Substitutions in a minibinder against NifX

A tryptophan near the C-terminal end of bacterial NifX was the most distinctive residue of this binding site, offering a broad aromatic face to a 64-residue minibinder. All structures and outcomes here came from computation, and none was measured in an assay.

Target sequence: MKVAFATQDLKRVDAHFGWAKNIAIYDVDPDGHRFVEAVEFDGDLKEDGNEDKLAPKIEAIKDCAILYVAAIGGSGAARVVANNIHPMKVTQPEEISDLLGKLQAVLAGTPPPWLRKALAKGQERVLDFEE

Starting binder: RKKKFLAFLLFYDDEELIEFLKDMAKYLRKNGFKKYSKEEKENFKSFYEDYFGDEDAFYYFLNQ

Modelled complex:
Amino acid sequence: MKVAFATQDLKRVDAHFGWAKNIAIYDVDPDGHRFVEAVEFDGDLKEDGNEDKLAPKIEAIKDCAILYVAAIGGSGAARVVANNIHPMKVTQPEEISDLLGKLQAVLAGTPPPWLRKALAKGQERVLDFEE
Amino acid sequence: RKKKFLAFLLFYDDEELIEFLKDMAKYLRKNGFKKYSKEEKENFKSFYEDYFGDEDAFYYFLNQ
């Protein structure tokens, strides 16, 4: 499944979603994780009078199941959840590698229901599992 | 009821999760929940239900 991280330095989750310089995207399975891409955004997009500054970021993460952020406002959260993406706020800057390891361990064990749904989103349930 | 899975597995404080859910509902109240598609509305309902086990949880928060 794809997981997105709002980051300034591509190493830590340290950015507010609305003005993150980068979104780093990884593919995570119980067996491992791999870097997919980093999408760079103009840092001047924040606080520009309620224009739709989030649309490029939402488009970049549409296929992701989870979005890690250091902060996110109600509007950003609503946009993310409306797209069936699970926003997760960290309480302090966390290394992306550490979060990936923890998430991988959860996936290898008994993931909670919401995380099992997130895995299913990454697999596109429409016709892939029907008989 | 609070979701210990989330707090344990993702290092999220249950109180921070509740405040996050309240903040999102507050935004939706003030900025127009009706503009969302049926699918988007279901995504909101499902998100809240995943943490509370109650299909009406979203509307409970929305009406605060």
């Amino acid at each position: 499944m794809k997981v997105a991280f709002a980051t300034q330095d591509l190493k830590r989750v340290d950015a507010h979603f609305g003005w993150a310089k980068n979104i780093a995207i990884y593919d995570v399975d119980p067996d491992g994780h791999r870097f997919v891409e980093a999408v760079e955004f103009d840092g001047d997009l924040k606080e520009d009078g309620n224009e739709d500054k989030l649309a490029p970021k939402i488009e970049a993460i549409k296929d992701c199941a989870i979005l890690y952020v250091a902060a996110i406002g109600g509007s950003g959260a609503a946009r993310v959840v409306a797209n069936n993406i699970h926003p997760m706020k960290v309480t302090q800057p966390e290394e992306i590698s550490d979060l990936l390891g923890k998430l991988q361990a959860v996936l290898a064990g008994t993931p909670p229901p919401w995380l099992r749904k997130a895995l299913a989103k990454g697999q596109e349930r429409v016709l892939d599992f029907e008989e | 009821r609070k979701k210990k899975f989330l707090a344990f597995l993702l290092f999220y404080d249950d109180e921070e999760l509740i405040e996050f859910l309240k903040d999102m509902a507050k935004y939706l109240r003030k900025n127009g929940f009706k503009k969302y598609s049926k699918e988007e509305k279901e995504n909101f309902k499902s998100f809240y239900e995943d943490y509370f086990g109650d299909e009406d949880a979203f509307y409970y928060f929305l009406n605060q």

That tryptophan was target W114. The site also included a strand carrying H86, P87, M88 and K89, and a helix with small residues such as A77, A78 and A82. Each trial was compared with the parent sequence, meaning the best design up to that point.

In trial 1, with Y51M in place, the binder was predicted to bind better. Y51, in the binder's third helix, had packed against and hydrogen bonded to target H86. Methionine gave that up and settled against target M88 and W114. A flexible, nonpolar chain probably suited those hydrophobic neighbors better than a rigid phenol did. Y51M was carried forward.

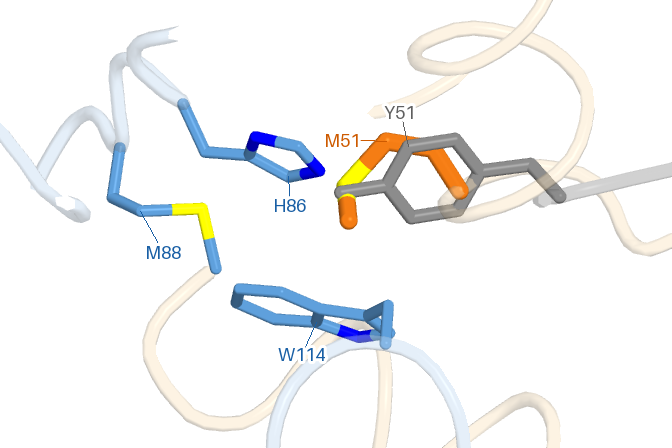
Y51M near target H86, M88 and W114, with the old side chain in gray, the new one in orange and target residues in blue. These views use one predicted model apiece and draw its polar contacts as dashes; the text counts only contacts that most of the models share.

Under Y12M, in trial 2, the predicted affinity hardly moved. This binder loop position switched from target T91 to K89, while binder F11 left target M88 for V90, E94 and L99. The loop seemed to exchange one set of contacts for a comparable one, and the parent sequence stayed.

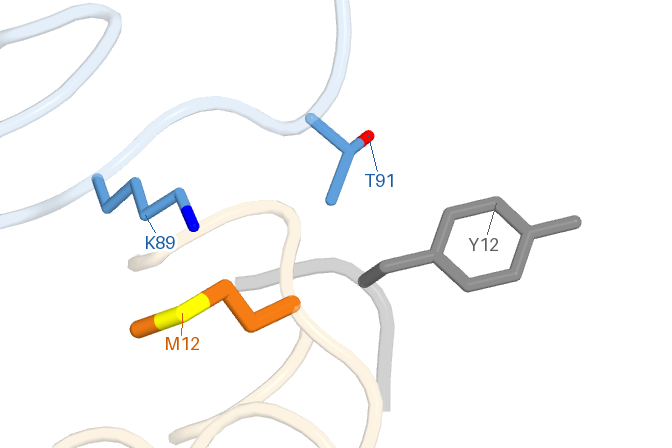
Y12M beside target K89 and T91.

Trial 3 combined F11Y and F20Y, and predicted binding was impaired. In the binder loop, position 11 moved from target M88 and K89 to Y68, V90 and L99, and hydrogen bonded to K102. In the second helix, position 20 kept target P87 but lost I72 and A77. Added hydroxyls may have been awkward on these largely nonpolar surfaces, though neither substitution was tested alone. Both were discarded.

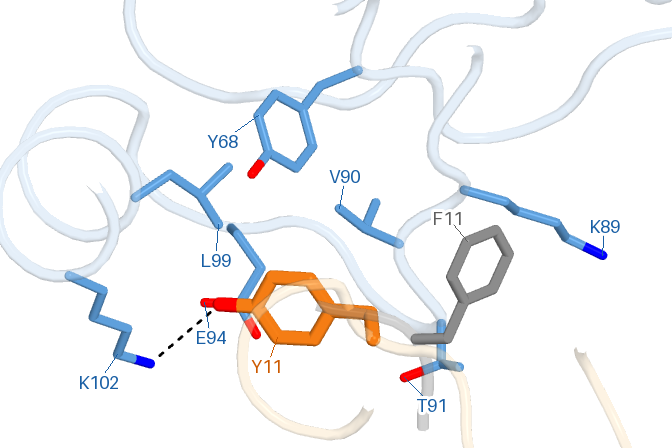
F11Y among target Y68, K89, V90, L99 and K102.

For E40P, in trial 4, the computed affinity was severely compromised. Binder E40 had rested against target A82, and the variant could not be placed on the target with confidence. Proline lacks the backbone NH that helices use for hydrogen bonding, so it may have distorted the third helix, which supplied much of the interface. It was dropped.

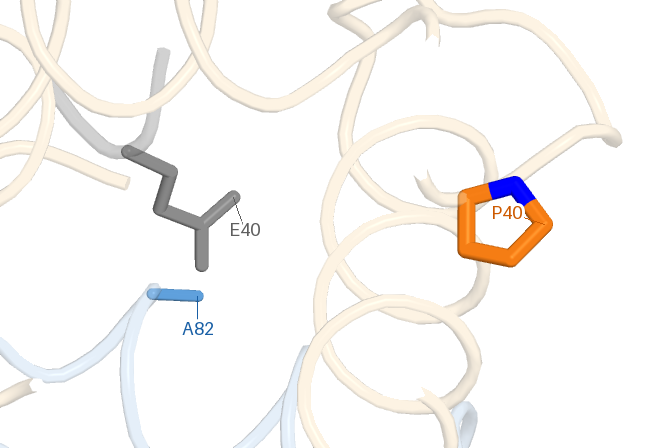
E40P near target A82, with the variant laid onto the earlier design's pose.

With L6V in trial 5, the binder was expected to bind about as well as before. Neither leucine nor valine at this first-helix position touched the target consistently, which probably explained the indifference. The parent sequence was kept.

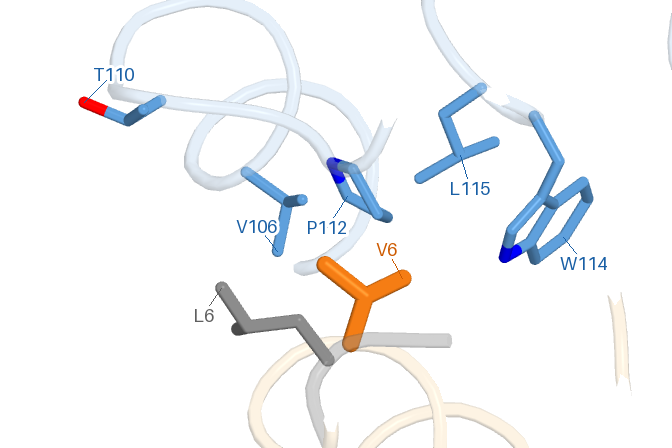
L6V with target V106, P112, W114 and L115.

Under L6K and F47L together, in trial 6, the modelled affinity fell. Binder position 6 still made no lasting contact. In the third helix, F47 had spanned target V81, H86 and P87, but leucine reached only the first two, and binder M51 also lost target W114. Losing the ring's reach was a plausible cause, although an effect of the lysine could not be excluded. Neither was retained.

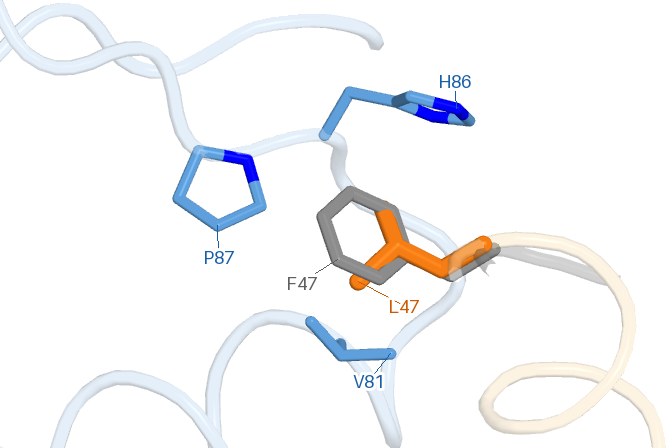
F47L against target V81, H86 and P87.

Trial 7 paired F20M with M24I, and predicted binding improved. Both lay in the binder's second helix. Position 20 kept target P87 while losing I72 and A77, and position 24 kept target A77 and A78 while losing V81. Meanwhile, binder E16 gained a salt bridge to target K89. The helix may have seated more favorably despite touching less at these positions, but the credit could not be divided. Both joined the parent sequence.

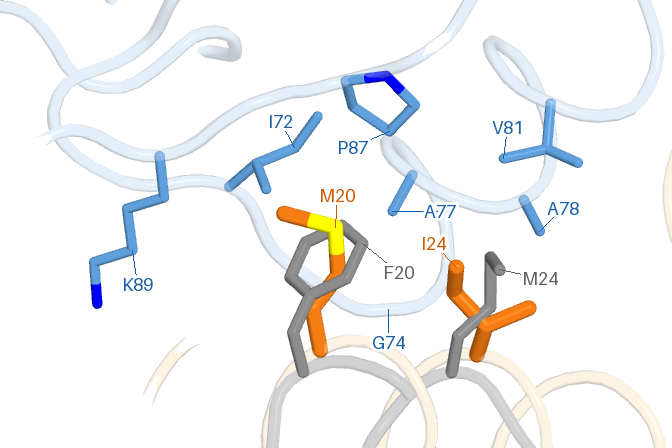
F20M and M24I near target I72, A77, A78, V81, P87 and K89.

For L9K, Y12M, E15K and F58L, combined in trial 8, the computed affinity rose. In the binder loop, L9 had only grazed target W114 and L115, and lysine made no steady contact. M12 kept the tyrosine's contact with target M88 and added K89. Binder positions 15 and 58, in the second and fourth helices, stayed off the interface, and binder Y36 lost target A82. These contacts did not clearly explain the gain, especially as Y12M alone had been neutral in an earlier parent sequence. All four were carried forward.

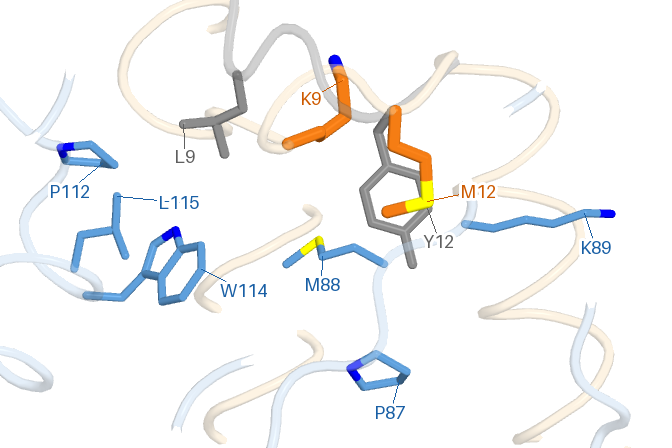
Y12M and L9K near target M88, K89, W114 and L115.

With Y27W and F44Q in trial 9, the binder was predicted to bind far worse, and no reliable pose emerged. Y27, in the binder's second helix, had lain over target G74, S75 and A78, while F44, in the third, had covered A78, V81 and A82. Such small target residues let rings approach closely. Tryptophan may have been too bulky, glutamine too polar, or both. The pair was rejected.

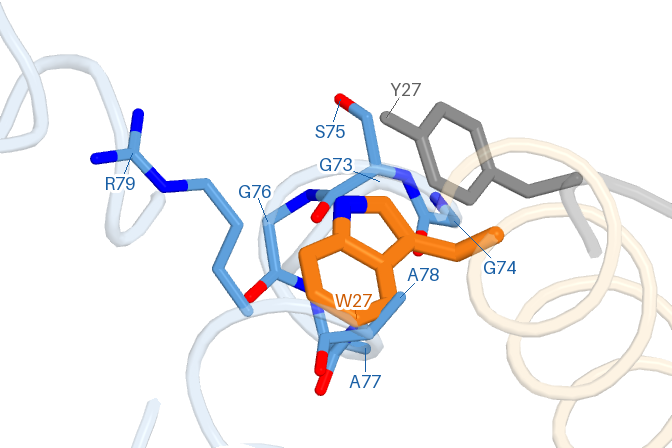
Y27W near target G74, S75 and A78, with the variant laid onto the earlier design's pose.

Under F8P, in trial 10, the predicted affinity held level. This binder loop residue lost its contact with target P112, while binder F11 picked up target W114, perhaps in compensation. The parent sequence stood.

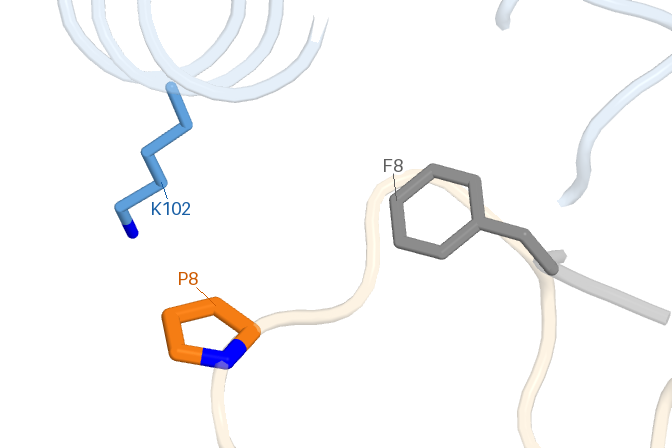
F8P with target K102, the old binder laid onto the new pose.

Trial 11 introduced L28V, and modelled binding was preserved. Leucine, in the binder's second helix, had made no regular target contact, and valine merely brushed target A78, apparently too lightly to matter. It was not adopted.

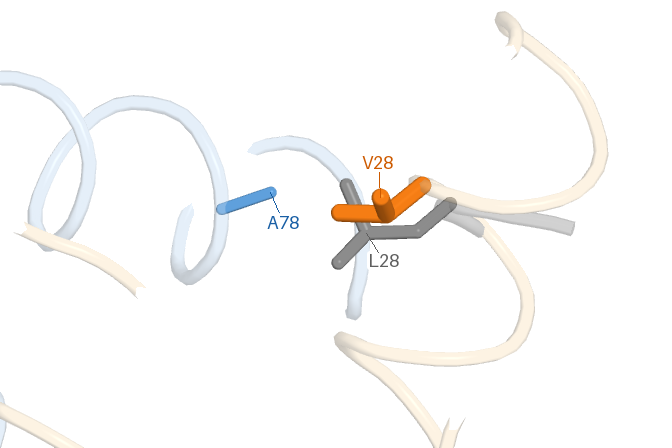
L28V beside target A78.

For D56N, in trial 12, the computed affinity was essentially unaltered. This binder loop position had no steady target contact in either form, so removing its charge presumably cost and gained little. Aspartate stayed.

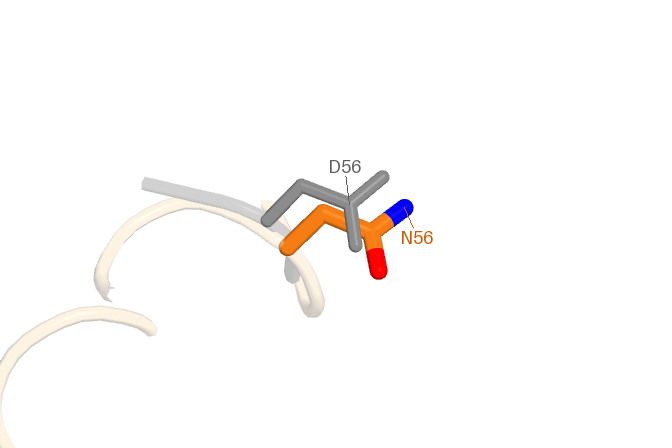
D56N, with no target residue close enough to be drawn.

With E16I in trial 13, the binder was expected to bind much the same. Isoleucine, in the second helix, kept the packing against target K89 and T91 but could not form the salt bridge, and binder F11 gained target W114. The charge pair therefore looked dispensable, which also cautioned against crediting it for trial 7. The parent sequence was unchanged.

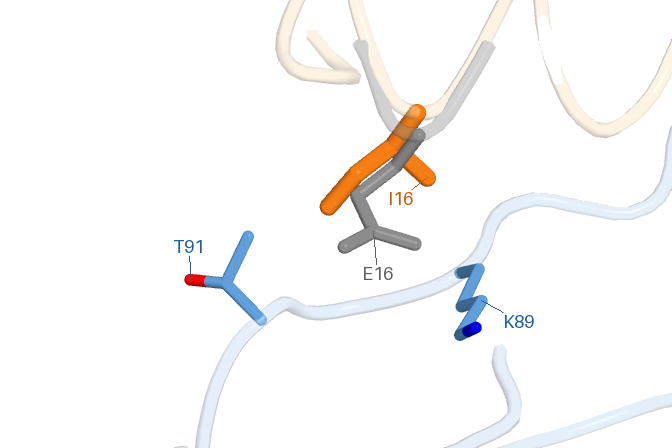
E16I against target K89 and T91.

Under F8H and E16L, in trial 14, the predicted affinity again stayed put. Binder position 8 lost target P112, and position 16 kept target K89 and T91 without the salt bridge. Binder A7, F11 and M20 gained target P112, W114 and K89, respectively, possibly offsetting those losses. Neither substitution was kept.

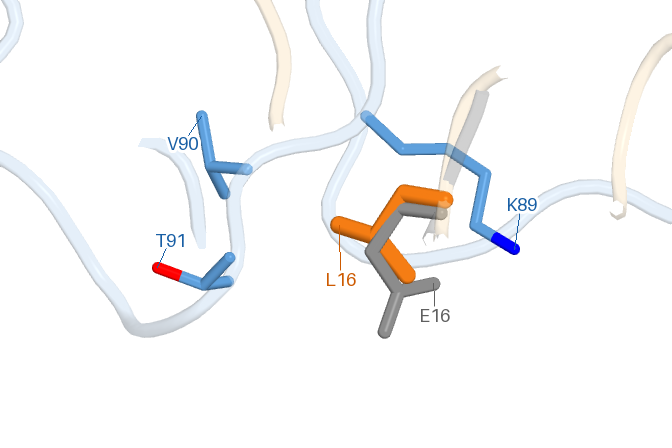
E16L near target K89, V90 and T91.

Trial 15 made F8L, and computed binding was maintained. The binder residue traded packing on target P112 for a backbone hydrogen bond with target W114. With proline and histidine also tolerated, this position seemed to demand no particular side chain. The parent sequence remained.

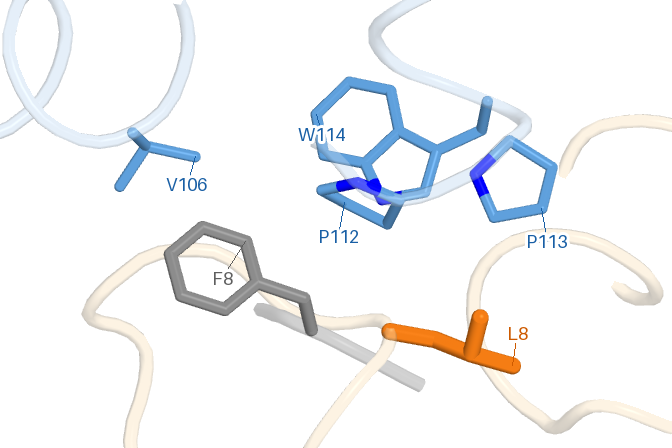
F8L near target V106, P112, P113 and W114.

For L28V with D56N, in trial 16, the modelled affinity was about the same. As in their separate trials, binder V28 only skimmed target A78 and binder N56 found no lasting partner. Combining them revealed no benefit, and neither was taken up.

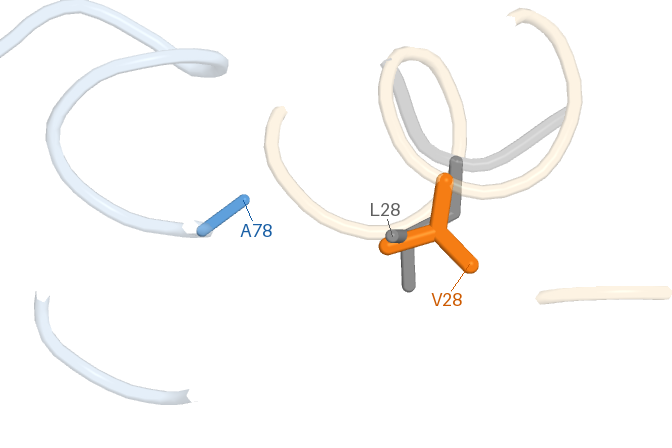
L28V near target A78.

The best design overall came from trial 8 and carried L9K, Y12M, E15K, F20M, M24I, Y51M and F58L. It was predicted to bind far better than the starting binder, with a confidently modelled interface.

Final binder: RKKKFLAFKLFMDDKELIEMLKDIAKYLRKNGFKKYSKEEKENFKSFYEDMFGDEDALYYFLNQ

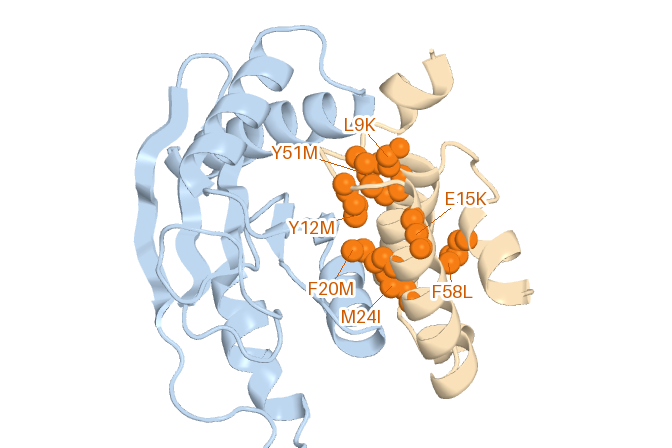
The final complex, with the target in pale blue, the binder in pale orange and side chains that differ from the start as orange spheres.

Overall, the predictions favored nonpolar coverage of the target's helix and strand. The clearest single gain was a flexible methionine at binder position 51, against target M88 and W114. The best design also kept aromatic rings at binder 27, 44 and 47, covering target G74, S75, A78, V81, A82, H86 and P87, while binder N43 and D50 hydrogen bonded to the target's A82 backbone and H86. Binder M20 and I24 were favored as a pair over target P87, A77 and A78, and binder M12 lay on target M88 and K89. Binder positions 8, 16, 28 and 56 tolerated the replacements tried. The predictions argued against proline at binder 40 and against the pairs F11Y with F20Y, L6K with F47L, and especially Y27W with F44Q.